# Minibinder mutations against sarcoplasmic calcium-binding protein 1

Target, sarcoplasmic calcium-binding protein 1: AYSWDNRVKYVVRYMYDIDNNGFLDKNDFECLALRNTLIEGRGEFNEAAYANNQKIMSNLWNEIAELADFNKDGEVTIDEFKKAVQNVCVGKAFATFPAAFKVFIANQFKTVDVNGDGLVGVDEYRLDCISRSAFANIKEIDDAYNKLATDADKKAGGISLARYQELYAQFISNPDESANAVYLFGPLKEVQ

Starting minibinder: MKTKEELFEILIEKFKKFREEYDEFFEEGKNDDGDGEITLDDIARVEKYFYKDAKEIIKEIFQ

Folding the sequences together gives this model.
Amino acid sequence: AYSWDNRVKYVVRYMYDIDNNGFLDKNDFECLALRNTLIEGRGEFNEAAYANNQKIMSNLWNEIAELADFNKDGEVTIDEFKKAVQNVCVGKAFATFPAAFKVFIANQFKTVDVNGDGLVGVDEYRLDCISRSAFANIKEIDDAYNKLATDADKKAGGISLARYQELYAQFISNPDESANAVYLFGPLKEVQ
Amino acid sequence: MKTKEELFEILIEKFKKFREEYDEFFEEGKNDDGDGEITLDDIARVEKYFYKDAKEIIKEIFQ
Repeated sequence: AYSWDNRVKYVVRYMYDIDNNGFLDKNDFECLALRNTLIEGRGEFNEAAYANNQKIMSNLWNEIAELADFNKDGEVTIDEFKKAVQNVCVGKAFATFPAAFKVFIANQFKTVDVNGDGLVGVDEYRLDCISRSAFANIKEIDDAYNKLATDADKKAGGISLARYQELYAQFISNPDESANAVYLFGPLKEVQ
Repeated sequence: MKTKEELFEILIEKFKKFREEYDEFFEEGKNDDGDGEITLDDIARVEKYFYKDAKEIIKEIFQ
């Protein structure tokens, strides 16, 4: 289930639509700020981190709404989000992505890099995947990591920020479902 | 003494239960007469509860 359509639906369903109501709104991104703060703190709440995450998520919501809330009702449907991604991201490199989205991607790397060593290794990848989706066992996750990471990434001990930014850009923008970047968030199920 | 893989298998089960409770929480709120809207404080309580429950396992994995 690695089609571009499914990858975009996955982002909406499992990363942004926190209350699972079928559309994106400001409340989703307020909740994401809190969730990311708790993930970053490994369950401990840090007020400064929360303030930073609130800023990042508020800016991201404002950017998404500007690009995708065509009827200005404060709600962005999955179809509206897909259309915005197609117009803005498909076929493009990370450097050309909207500014708030790029800040968000860098912040996601920081959140996933649990031990703060500047690399997303298999342990960080496992935790990130488990937090998003149900899995039968860690073998599924490890198989996906081995497809995501290059030999150079593995020799370095994980995925660097620069590599993560490239992979994220490819995940959302590359229509080719055989690209290694399709495994960025684990094995993908078909989204309903 | 548990292996890292065993610790991750425990986390898989904890996250599975969290997601089931989380979905049930939002469905229950939507089944109220429309007055019981889900607030940021409600979501904060659920998320803090989960990470409090999981944090010692996560800490052991990344020690």

All binding outcomes were computed from predicted structures; nothing was measured.

## Trial 1: I12→V, I43→L, I58→V

In the starting template, binder I12 touched target I130, N137 and I138; binder I43 met target I18 and C31; and binder I58 met target L127. Predicted affinity was severely compromised, and no reliable complex emerged. These conservative mutations may have disturbed a close hydrophobic fit.

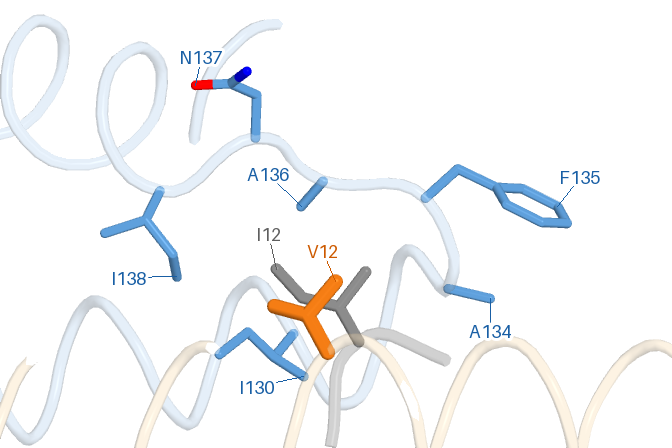
I12→V (old side chain gray, new orange) near target I130, N137 and I138 (blue). Each close-up shows one of several predicted models, with close polar atoms joined by dashes; only those that persist from model to model count as bonds in the text.

## Trial 2: I43→K, E47→K, F62→I

Binder I43 lay against target I18 and C31, binder E47 against target R35 and L38, and binder F62 against target V114, D123, E124 and L127. The variant was predicted to bind far worse and could not be placed reliably. Lysines plausibly suited neither the hydrophobic contacts nor target R35's positive charge.

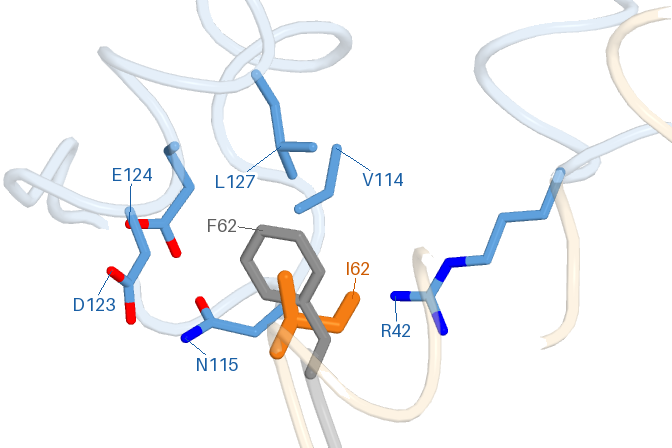
F62→I near target V114, D123, E124 and L127.

## Trial 3: K48→D, F62→Y

In helix 2, binder K48 touched target L38, while binder F62 occupied the target's V114/L127 patch. Here, modelled binding was worse. The aspartate only grazed target L38 and G43; the tyrosine hydrogen-bonded to the backbone of target D123 and E124 but left L127. Polar bonds may not have repaid the lost packing.

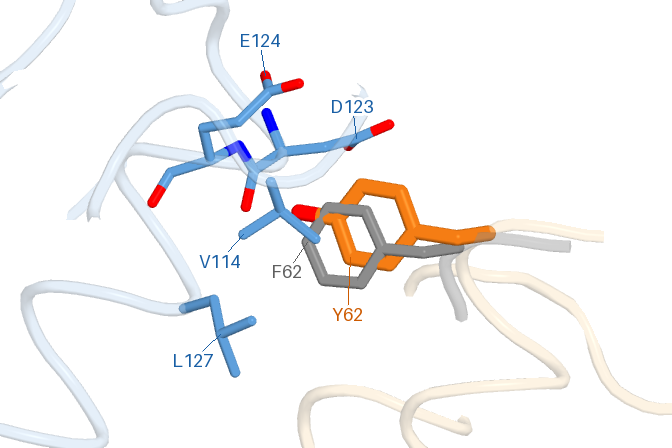
F62→Y near target V114, D123, E124 and L127.

## Trial 4: I12→K, L40→F, F62→I

Binder I12, L40 and F62 had contacts including target I130, C31 and L127, respectively. Computed affinity fell sharply, leaving no dependable binding geometry. Charge at a hydrophobic site or altered side-chain shapes could have been responsible.

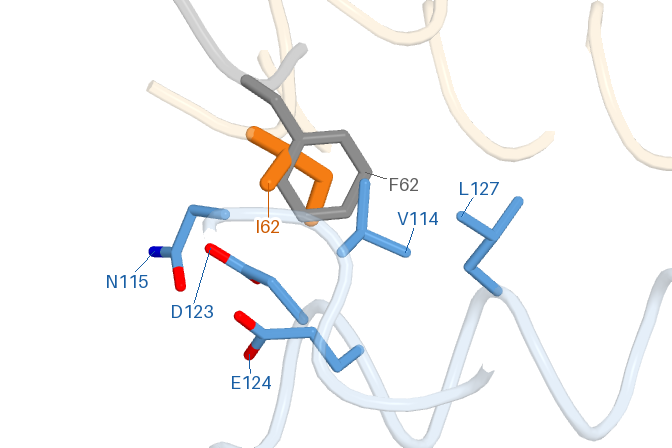
F62→I beside target V114 and L127.

## Trial 5: K48→G, K52→R

Binder K48 rested on target L38; binder K52, one turn along helix 2, had no steady partner. The variant was predicted to bind better and became the template. Glycine made little contact, but arginine packed against target G43 and hydrogen-bonded to its backbone, while binder K55 gained target R42. Arginine's grip on this loop may explain the gain, although neither mutation was tested alone.

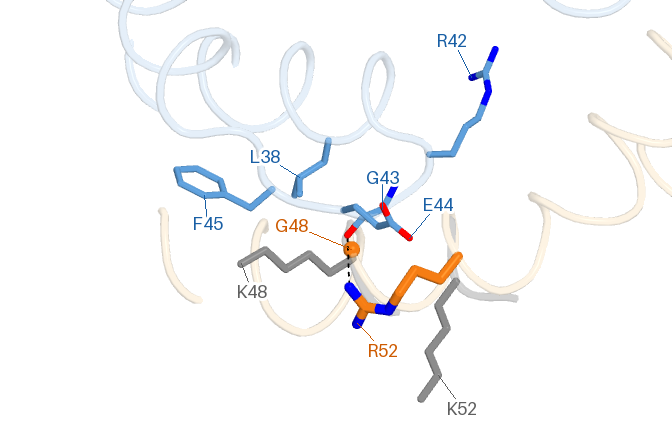
K52→R and K48→G near target L38, R42 and G43.

## Trial 6: E5→A, L11→Q

In helix 1, binder E5 formed a salt bridge with target R126, and binder L11 brushed target L127 and I130. The result was far weaker predicted binding, without a credible complex. Removing the bridge or adding polarity beside the hydrophobic patch may have unsettled this helix.

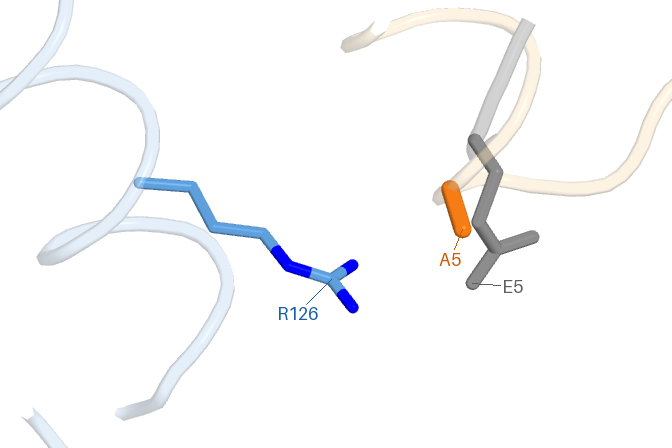
E5→A beside target R126.

## Trial 7: R19→E, E37→K

Binder R19 hydrogen-bonded to the backbone of target I130 and S133; binder loop residue E37 sat near the similarly charged target D19 and D25. Expected affinity was compromised. Glutamate made no steady contact, and lysine scarcely reached the aspartates. Relief of repulsion apparently did not offset losing arginine.

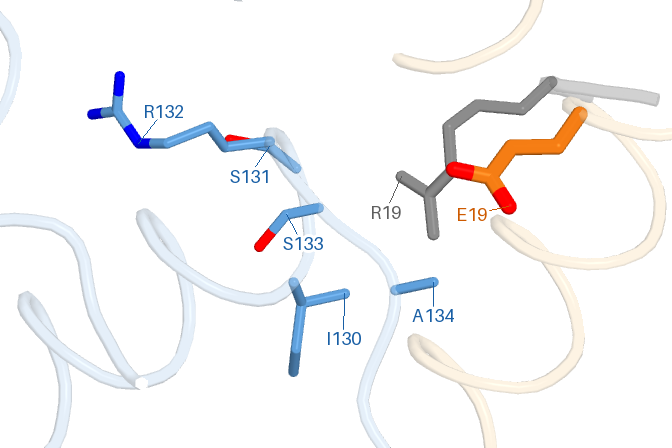
R19→E near target I130 and S133.

## Trial 8: E37→A, I38→N, Y51→K

Binder E37 faced target D19 and D25, binder I38 contacted target I18, D19 and N27, and binder Y51 covered target L38, I39 and R42. The variant bound far worse in the prediction. The binder shifted and none of the replacements kept steady contact, suggesting that the large side chains had helped seat it.

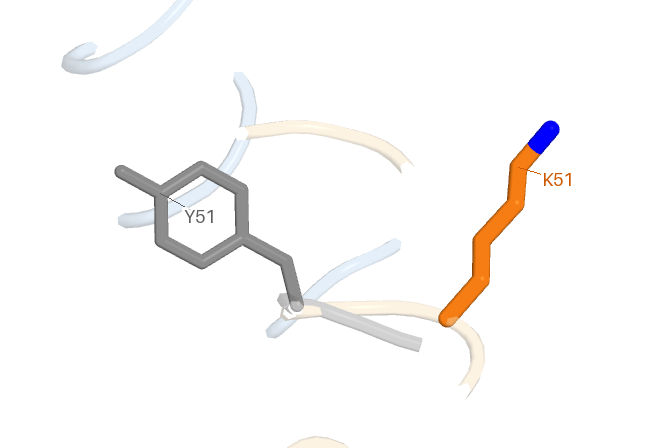
Y51→K, with the old binder overlaid on the new pose and no target residue near enough to draw.

## Trial 9: R19→E, Y22→W, E37→K

Binder Y22, which skimmed target R35, was mutated alongside the backbone-bonding R19 and acidic E37 of the binder. Overall, computed binding was worse. Lysine formed a salt bridge with target D25, glutamate bonded to target A134's backbone, and tryptophan remained peripheral. These new contacts did not explain the decline.

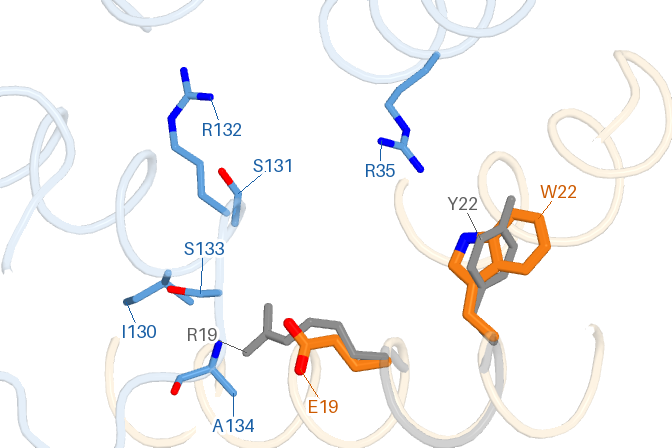
R19→E and Y22→W near target R35, S133 and A134.

## Trial 10: R19→E, L40→K, I57→L

Binder R19 engaged target I130 and S133, binder L40 touched target C31 and L34, and binder I57 lacked a steady partner. Predicted affinity was reduced. Lysine formed salt bridges with target D19, D25 and D28 but left L34; the other replacements made little or no contact. The bridges seemingly could not compensate for the lost interactions.

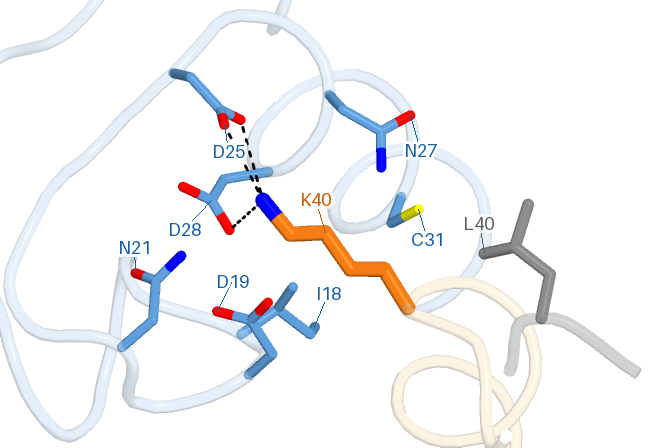
L40→K near target D19, D25 and D28, with the old binder overlaid on the new pose.

## Trial 11: K4→Q, F15→A

In helix 1, binder K4 formed a salt bridge with target D123, and binder F15 lay on target I130 and S131. The variant was expected to bind worse. Glutamine hydrogen-bonded to target D123, while alanine retained only target I130. Losing charge pairing, aromatic surface or both probably mattered.

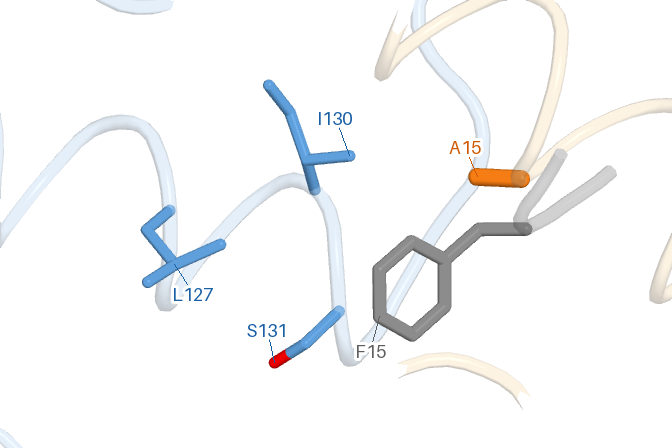
F15→A near target L127, I130 and S131.

## Trial 12: E5→K, L40→I, Y51→S

Binder E5 paired with target R126, binder L40 met target C31 and L34, and binder Y51 spanned target L38, I39 and R42. This time, modelled binding was far worse. Lysine lost the bridge, isoleucine touched target E30 and C31, and serine kept only target R42. Charge reversal and reduced packing were likely causes, echoing trials 6 and 8.

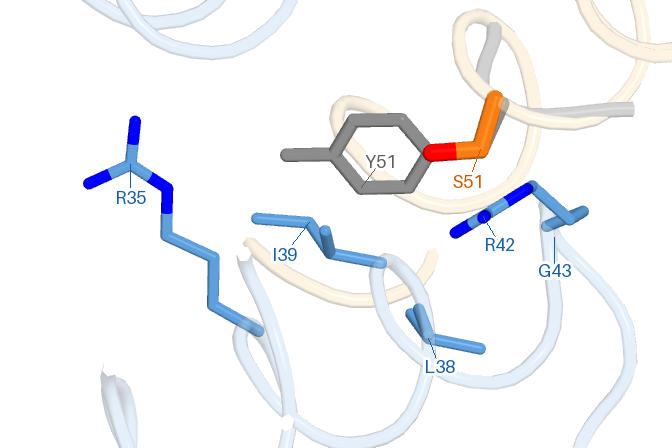
Y51→S near target L38, I39 and R42.

## Trial 13: E37→F, L40→F, E47→H

Binder E37 neighbored target aspartates, binder L40 touched target C31 and L34, and binder E47 formed a salt bridge with target R35. Computed affinity was compromised. Binder F37 found no steady partner, binder F40 kept only target L34, and histidine lay against target R35 and L38. Phenylalanine may have fitted poorly beside target C31.

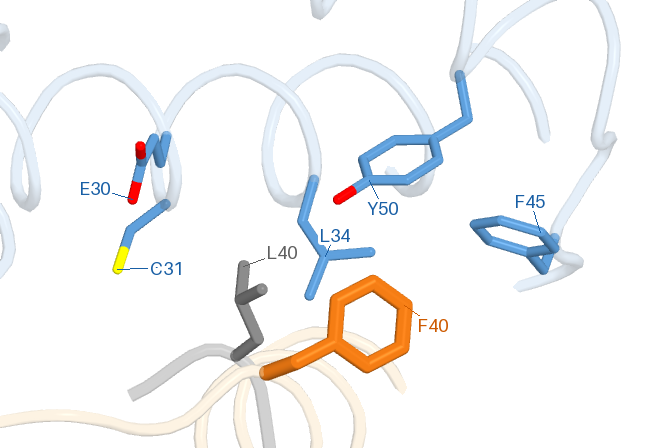
L40→F near target C31, L34 and F45.

## Trial 14: I12→F, R19→M, Y22→F

Binder I12 touched target I130 and N137, binder R19 bonded to the target backbone, and binder Y22 grazed target R35. The variant was predicted to bind far worse. Binder F12 contacted target F135, A136 and N137 but not I130; the other replacements were largely disengaged. The ring was possibly too bulky for isoleucine's site.

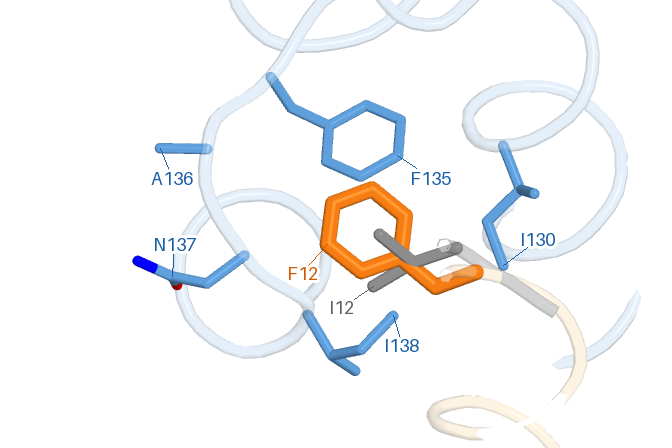
I12→F near target I130, F135, A136 and N137.

## Trial 15: F26→V, A44→Y, E47→Y

Binder F26 had no steady contact, binder A44 scarcely reached target L34 and L38, and binder E47 paired with target R35. Here, predicted binding improved, and the mutations were retained. Valine touched target D19, binder Y44 packed against target L34 and F45, and binder Y47 against target R35 and L38. Binder Y22 and K30 gained hydrogen bonds to the backbone of target I18 and N20, respectively. Broader packing plausibly outweighed the lost salt bridge, though individual contributions were unresolved.

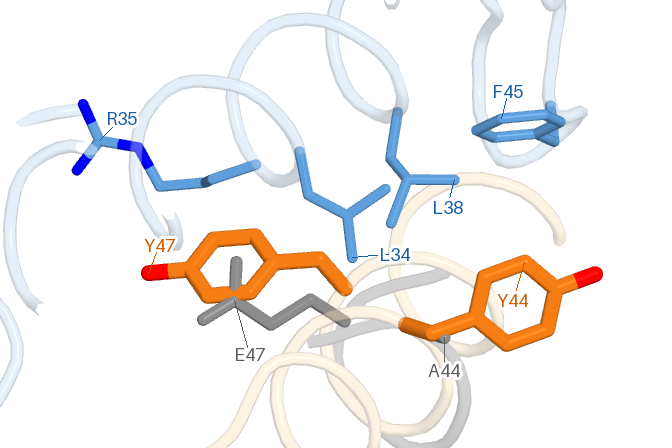
E47→Y and A44→Y near target L34, R35, L38 and F45.

## Final design: F26→V, A44→Y, E47→Y, K48→G, K52→R

The best design combined trials 5 and 15 and was predicted to bind far better than the start, with a confidently modelled interface.

Final sequence: MKTKEELFEILIEKFKKFREEYDEFVEEGKNDDGDGEITLDDIYRVYGYFYRDAKEIIKEIFQ

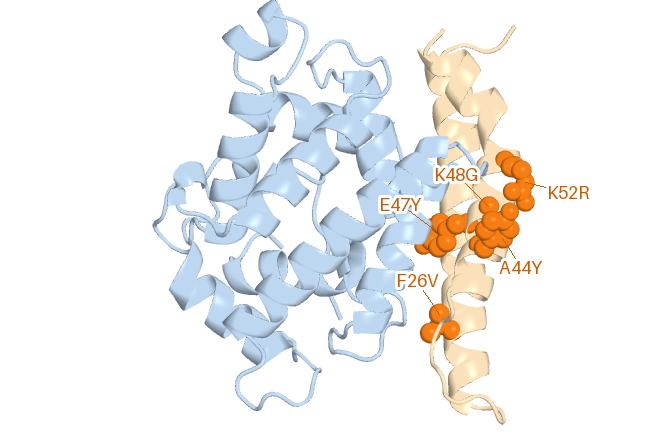
The final complex, with target pale blue, binder pale orange and mutated side chains as orange spheres.

On binder helix 1, the predictions favored hydrophobic F8, I12 and F15 around target I130, with binder K4 and E5 complementing target D123 and R126. On helix 2, they favored aliphatic L40 and I43 near target C31, and binder I58 and F62 against target L127. Tyrosines at binder positions 44, 47 and 51 covered the target surface from L34 to F45, while binder R52 bonded to the target loop's backbone.

The predictions disfavored shrinking binder F15 or Y51, reshaping I12 or F62, and removing the charges of K4 or E5. Every variant replacing binder R19 also fared worse, although its hydrogen bonds were absent from the final design, and new salt bridges to the target's acidic loop brought no net gain. Because mutations were always combined, these positional preferences remained inferences.